# Editing a nanobody against a SnoaL-like protein

The starting design is a 120-residue nanobody that reaches its target, a SnoaL-like domain-containing protein, with all three CDR loops and part of its framework. Every structure and outcome here reflects how a prediction model sees the interface, and none comes from an experiment.

Target sequence (possibly one domain of the protein): MDALTRTLKATIEAADHAITAEDFDELMKFYADDATLVVKPGLTVTGKDSIRRAFVAIAEHFNHSIVVRQGEMQVIPGADVALVVMETLLQATDKVGDKIEISRKATYVFRFIADQWLCAVDNSYGTTLLDNIVEP

Starting nanobody: EVQLAESGGGLVEPGGSLRLSCAASGRDLDDLISGWGRQAPGKQRELVATIISDDFPLYVDSVKGRFTISRDNAKNTVYLQMNSLKPEDTAVYYCNALDVHKDSKRATSWGQGTQVTVSS

This is the structural model for those sequences.
């Protein structure tokens, strides 16, 4: 695993920990100031203040039960940007312990800014583009 | 801003089916995350189902396999198909819509509710 891949993996894992802990102020360190979060096709939120508020609202909607884990990761570098495709496992439970589990292929665009790799586009909704060629 | 109007509730025997509808106005449901909650007498409102997108429905375990959430963008309407109904499903069912651009306290809009009663 090369240095860029190790750095981006560690950065994403820290973000996952912050999401699971609902430490959304810590989570904002993951993002560029003008970052965009893709909630679903056609629905985006831009800027750290708006992204933080979106995470708070989503956490409340799911009864404070969201747990995020990452699986396989691919990094496609491009000078001062990098595309990451990452298997994301999202879990949520209701207050009586009923569980919801979903797997998505999240995509992230990172930019190298002020000696840091920061997420510029967070497509946590994910993509099916790379899933299964036979399925269509 | 968004107004939500539920319909389709009623009295049904155990094992029966109902289809709830929630018509939205003032906002496009495609710009929101919509779903259903329910409140039984003397209990807190609880999540039932959420539809993030047409291929991303989420359900609580107690209704999984029995309930199906869906959406019709042309009618700006979200549905809850409820099959194999049980007495414990008796509740007022509320449609909701989450606007991720708003403060958490004002982010979710709720309809007025429709009564579902499952009894012999």
């Amino acid at each position: 695993m090369d240095a860029l891949t190790r750095t981006l993996k560690a950065t994403i894992e820290a973000a996952d920990h912050a999401i699971t802990a609902e430490d959304f102020d810590e989570l904002m360190k993951f993002y560029a100031d003008d970052a965009t979060l893709v909630v679903k096709p056609g629905l985006t939120v831009t800027g750290k203040d708006s992204i933080r508020r979106a995470f708070v609202a989503i956490a409340e909607h799911f009864n404070h039960s969201i747990v995020v884990r990452q699986g396989e990761m691919q990094v496609i570098p491009g000078a001062d940007v990098a595309l990451v495709v990452m298997e994301t496992l999202l879990q949520a439970t209701d207050k009586v312990g009923d569980k919801i589990e979903i797997s998505r292929k999240a995509t992230y665009v990172f930019r190298f800014i002020a000696d840091q790799w920061l997420c510029a586009v967070d497509n946590s909704y994910g993509t099916t583009l790379l899933d299964n060629i036979v399925e269509p | 801003e968004v107004q939500l109007a539920e319909s389709g509730g009623g009295l049904v025997e155990p094992g029966g089916s109902l289809r709830l509808s929630c018509a939205a106005s003032g906002r496009d449901l495609d710009d929101l995350i919509s779903g259903w909650g329910r409140q039984a007498p003397g209990k807190q409102r609880e999540l039932v189902a959420t539809i993030i997108s047409d291929d991303f429905p989420l359900y609580v375990d107690s209704v999984k396999g029995r309930f199906t959430i869906s959406r019709d963008n042309a009618k700006n309407t979200v549905y809850l198909q409820m099959n194999s109904l049980k007495p414990e499903d008796t509740a007022v069912y509320y449609c909701n819509a989450l606007d991720v651009h708003k403060d958490s306290k004002r982010a979710t809009s709720w309809g007025q509710g429709t009564q579902v009663t499952v009894s012999s």

Numbering is sequential along each chain, not by an antibody scheme. The binder's CDR1 lies against target Val39 and Lys40. CDR2 covers the target's strand residues Ile100, Ile102 and Arg104 and its loop residue Tyr125. CDR3 meets the helix carrying target Ala54, Ala57, Ile58 and His61, while the framework approaches target Asp94 and Asp98.

Each round edits the incumbent, the best design so far, and is judged against it. Edited residues always belong to the binder.

## Around target Val39 and Tyr125

Round 1 changes isoleucine 33 to threonine, phenylalanine 56 to leucine and threonine 108 to valine. Ile33 rests on target Val39, Phe56 covers target Ile102, Arg104 and Tyr125, and Thr108 grazes target His61. The variant is predicted to bind far more weakly, and the model cannot place it reliably. Reduced hydrophobic contact may contribute, but the edits cannot be judged separately.

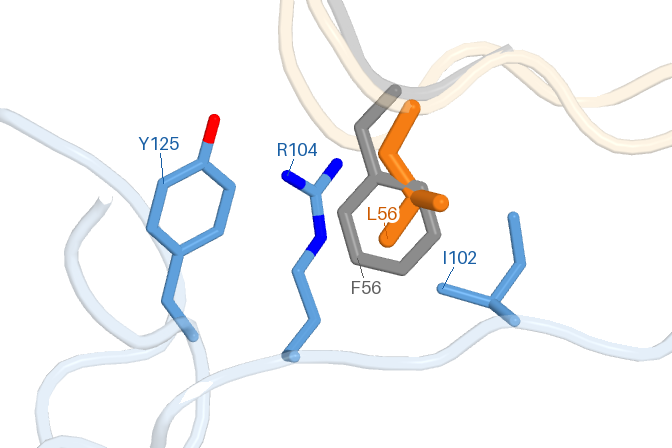
Phenylalanine 56 to leucine is overlaid on the incumbent's pose, with the old side chain gray, the new one orange and target Ile102, Arg104 and Tyr125 blue. In every panel, a dashed line is a polar contact in that particular model; a bond that most other predictions lack is treated as absent in the text.

Round 2 changes serine 53 to tyrosine. The serine sits against target Tyr125 and hydrogen-bonds to it. Predicted affinity decreases, and no dependable pose emerges. A large ring probably cannot put its hydroxyl where serine's short side chain does.

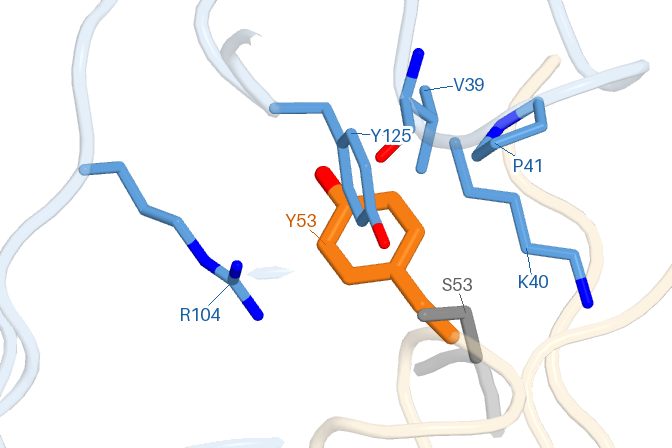
Serine 53 to tyrosine is overlaid near target Lys40, Arg104 and Tyr125.

Round 3 changes only isoleucine 33, the partner of target Val39, to asparagine. This is predicted to weaken binding greatly, leaving the placement uncertain. A polar amide is likely a poor substitute for a branched hydrocarbon beside valine.

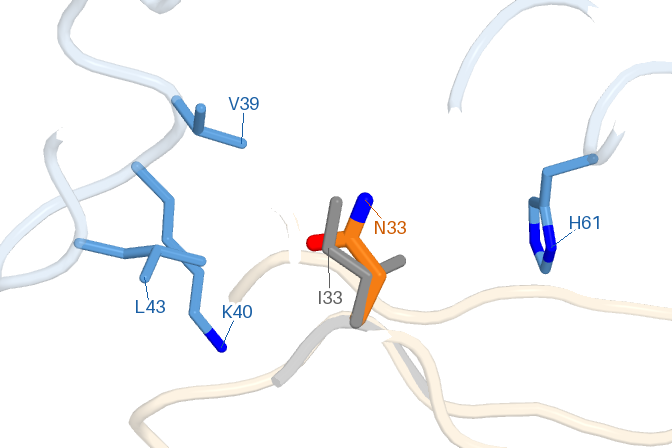
Isoleucine 33 to asparagine is overlaid near target Val39, Lys40 and Leu43.

Round 4 changes threonine 50 to aspartate, phenylalanine 56 to tyrosine and leucine 58 to tyrosine. Thr50 skims target His61 and Phe62, Phe56 lies over target Ile102, Arg104 and Tyr125, and Leu58 contacts target Ile100 and Ile102. The result is expected to be a weaker binder and has no trustworthy pose. Added bulk or charge may suit these largely nonpolar surfaces poorly.

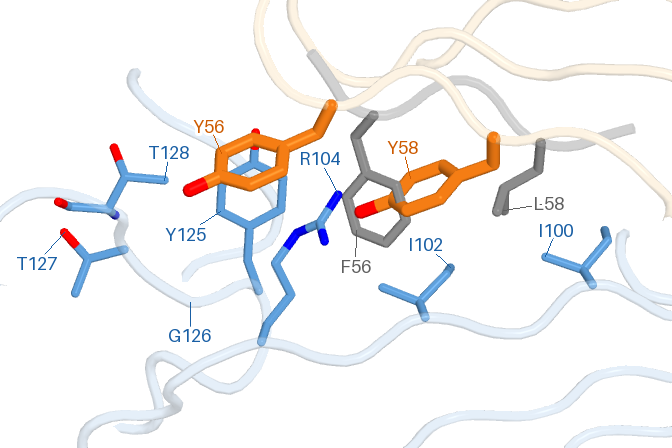
The tyrosines replacing Phe56 and Leu58 appear with target Ile100, Ile102, Arg104 and Tyr125.

Round 5 changes serine 53 to glutamate, serine 104 to methionine and threonine 108 to glutamine. Ser53 hydrogen-bonds to target Tyr125, Ser104 brushes target Val56 and Glu60, and Thr108 lightly meets target His61. Predicted affinity falls sharply, and the pose is unresolved. All the new side chains are longer, so crowding is plausible, though no single edit can be blamed.

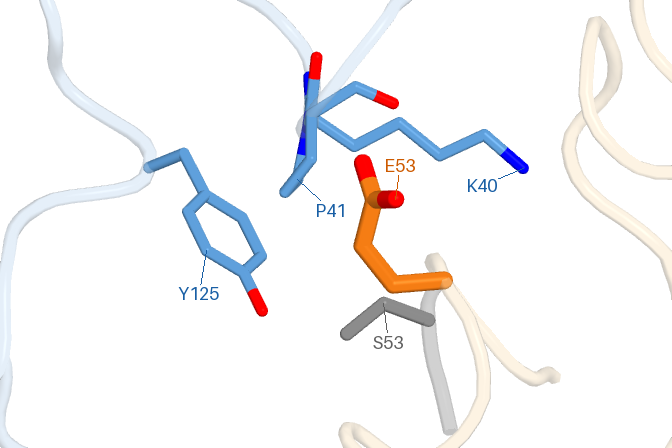
Serine 53 to glutamate is overlaid near target Lys40, Pro41 and Tyr125.

## CDR1 at target Lys40, and the CDR3 tip

Round 6 changes aspartate 30 to glutamine. Asp30 makes a backbone hydrogen bond with target Lys40. The edit is predicted to weaken binding severely, and the model settles on no pose. Removing a negative charge near the lysine may matter, as may a change in loop shape.

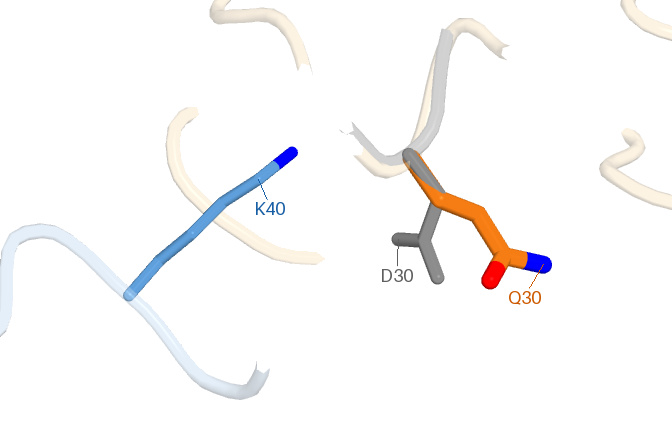
Aspartate 30 to glutamine is overlaid beside target Lys40.

Round 7 changes lysine 102, which has no consistent target contact, to arginine. The variant is expected to be a much weaker binder and cannot be positioned with confidence. The contacts do not explain this result.

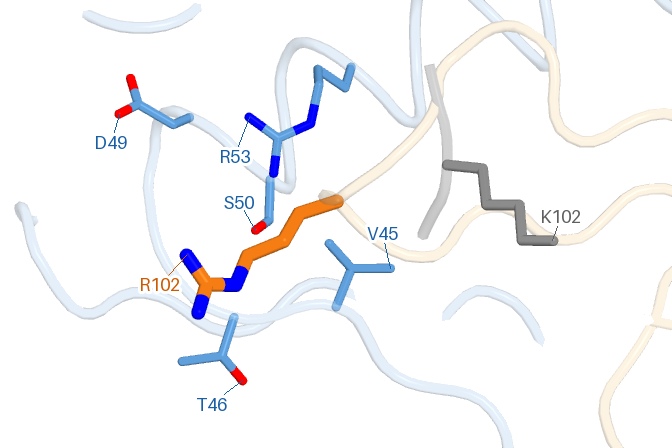
Lysine 102 to arginine is overlaid near target Asp49, Ser50 and Arg53.

Round 8 changes leucine 32 to valine. Leu32 also forms a backbone hydrogen bond with target Lys40. Predicted affinity drops steeply, with no reliable pose. Valine offers the same backbone groups, so the leucine side chain may help hold CDR1 in shape.

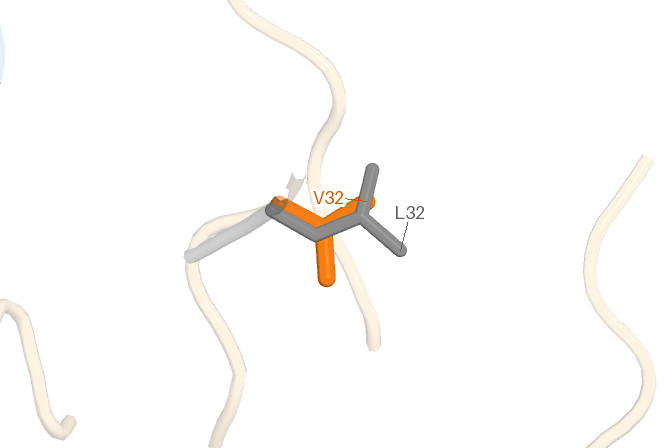
Leucine 32 to valine is overlaid, with no target residue close enough to draw.

Round 9 changes the same leucine 32, with its backbone bond to target Lys40, to glutamine. This variant is predicted to bind far more weakly, and its placement is also uncertain. Together with valine, it suggests that the loop needs both leucine's shape and its nonpolar character.

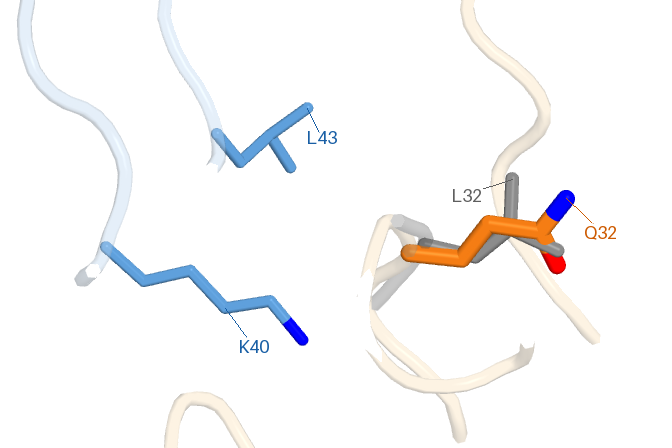
Leucine 32 to glutamine is overlaid near target Lys40 and Leu43.

## CDR2 and the target's hydrophobic patches

Round 10 changes isoleucine 52 to arginine, aspartate 55 to glutamate and valine 100 to isoleucine. Ile52 leans on target Tyr125, Asp55 hydrogen-bonds to that tyrosine, and Val100 nestles among target Val39, Leu43, Ala54 and Ile58. The set is predicted to weaken binding greatly and yields no credible pose. Each edit enlarges a contacting residue, so any could spoil the fit.

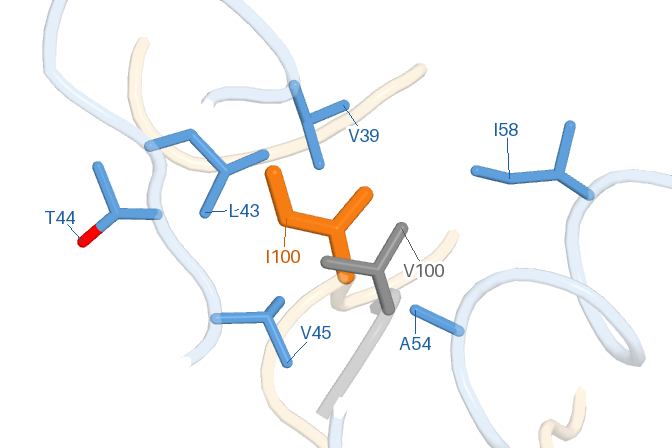
Valine 100 to isoleucine is overlaid among target Val39, Leu43, Ala54 and Ile58.

Round 11 changes phenylalanine 56 to methionine, proline 57 to lysine and leucine 58 to alanine. Phe56 touches target Ile102, Arg104 and Tyr125, Pro57 has no stable contact, and Leu58 touches target Ile100 and Ile102. The variant is predicted to bind far more tightly and becomes the incumbent.

Met56 keeps target Ile102 and Arg104 and trades Tyr125 for Thr127. Ala58 retains both target isoleucines, while Lys57 has no lasting partner. Elsewhere, binder Asn96 gains contact with target His61, and binder Asp61 loses its packing against target Lys99. Slimmer side chains and the removal of proline may let CDR2 settle better, but the credit belongs to the set.

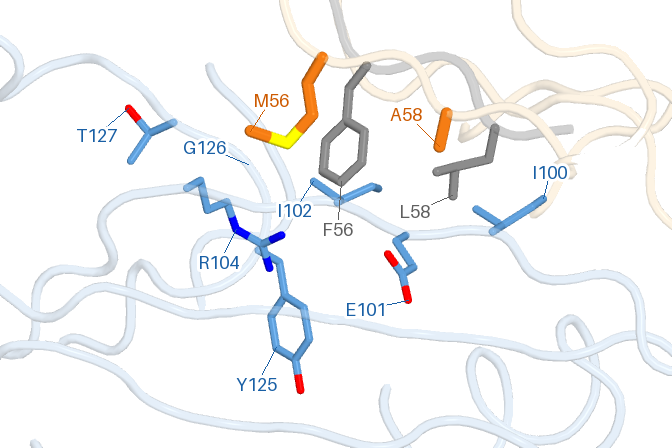
Phenylalanine 56 to methionine and leucine 58 to alanine appear with target Ile100, Ile102, Arg104 and Thr127.

Round 12 changes alanine 58, which lies against target Ile100 and Ile102, to arginine. Predicted affinity decreases. Arg58 keeps those contacts and adds a hydrogen bond to the backbone of target Glu101. Binder Leu47 and Asp55 gain contacts with target His61 and Asn132, respectively. However, binder Ile33 loses target Val39, binder Met56 loses target Ile102, and binder Glu46 no longer rests on target Asp94. The long side chain seems to gain its bond at the expense of packing elsewhere.

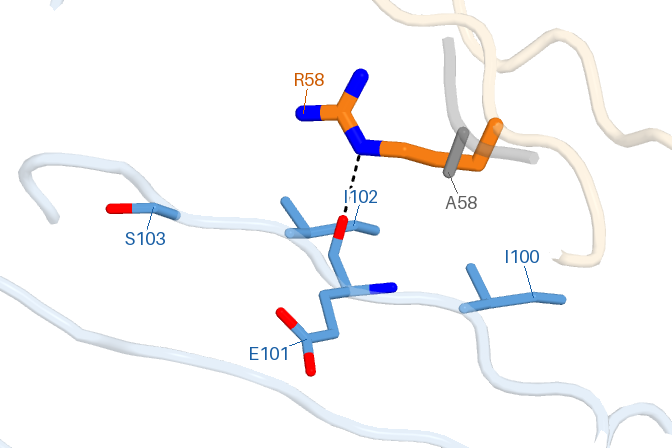
Alanine 58 to arginine appears with target Ile100, Glu101 and Ile102.

## The target helix and the flanking loops

Round 13 changes serine 104 to alanine. In the incumbent, this serine sits against target Val56 and Glu60. The edit is predicted to strengthen binding and is carried forward. Ala104 touches the same residues, so its methyl group probably suits the valine and the glutamate's hydrocarbon stem better than a hydroxyl does.

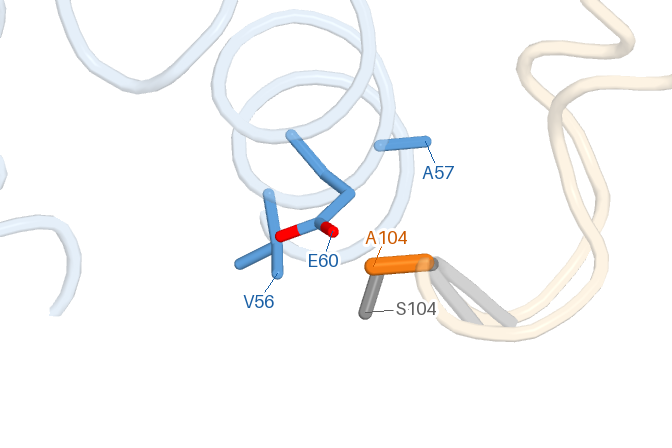
Serine 104 to alanine appears with target Val56, Ala57 and Glu60.

Round 14 changes leucine 29 to glycine, tyrosine 59 to asparagine and asparagine 96 to aspartate. Leu29 grazes target Lys40, Tyr59 skims target Lys99, Ile100 and Glu101, and Asn96 rests on target His61. The variant is expected to be a much weaker binder.

The pose shifts, with Asp96 forming a salt bridge to target Arg53 and neither Gly29 nor Asn59 holding a contact. Binder Ile33, Glu46 and Ala58 lose their packing against target Lys40, Asp94 and Ile100, respectively. The new ion pair apparently cannot offset the disturbed fit.

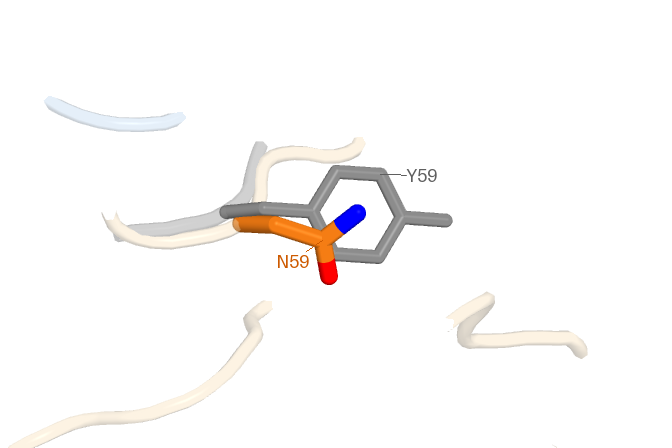
Tyrosine 59 to asparagine is shown with the old binder laid onto the new pose and no target residue close enough to draw.

Round 15 changes isoleucine 33 to phenylalanine, isoleucine 52 to leucine and threonine 108 to aspartate. Ile33 contacts target Val39 and Lys40, Ile52 contacts target Lys40 and Tyr125, and Thr108 both touches and hydrogen-bonds to target His61. Predicted affinity decreases greatly.

Leu52 and Asp108 keep their partners, but Phe33 retains only target Val39. Binder Asn96 and Ala107 lose target His61 and Ala57, respectively, although binder Leu47 gains contact with that histidine. Binder Asp55 now approaches target Asp131. Looser packing and repulsion between these aspartates may both contribute.

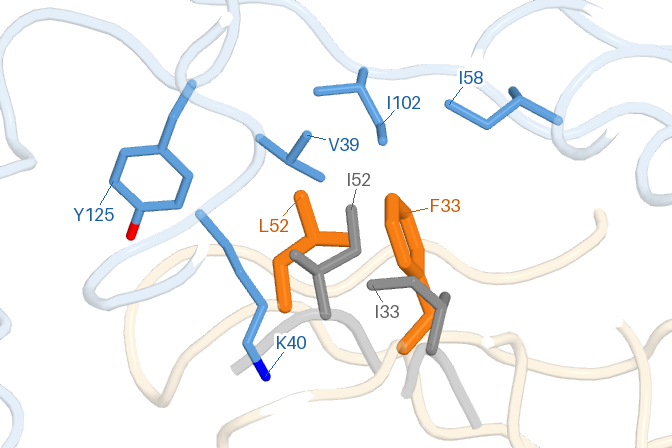
Isoleucine 52 to leucine and isoleucine 33 to phenylalanine appear with target Val39, Lys40 and Tyr125.

## The whole interface

The best design is that of round 13, carrying Met56, Lys57, Ala58 and Ala104. It is predicted to bind far more tightly than the start, and its interface is modelled with confidence.

Final nanobody: EVQLAESGGGLVEPGGSLRLSCAASGRDLDDLISGWGRQAPGKQRELVATIISDDMKAYVDSVKGRFTISRDNAKNTVYLQMNSLKPEDTAVYYCNALDVHKDAKRATSWGQGTQVTVSS

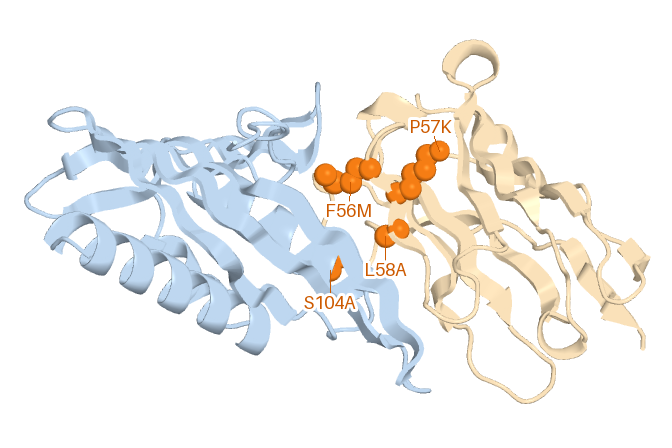
The final complex shows the target in pale blue, the binder in pale orange and the side chains that differ from the start as orange spheres.

## What this target wants

Around target Val39 and Lys40, the predictions favor keeping the binder's Asp30 and Leu32 for their backbone hydrogen bonds and Ile33 for nonpolar packing. At target Tyr125, they favor the small hydroxyl side chain of binder Ser53, with Ile52 alongside. Over target Ile100, Ile102 and Arg104, they favor a flexible Met56 and a small Ala58, introduced together with Lys57.

Along the target helix, binder Leu98 and Val100 supply hydrophobic contact, Thr108 hydrogen-bonds to target His61, and Asp103 pairs with target Arg53, though none was tested alone. Binder position 104 favors alanine over serine, and position 102 favors lysine over arginine for reasons the contacts leave unclear.

The predictions argue against polar replacements at binder positions 32 and 33, long or bulky side chains at 53 and 58, and new hydrogen bonds or salt bridges that come at the cost of existing packing.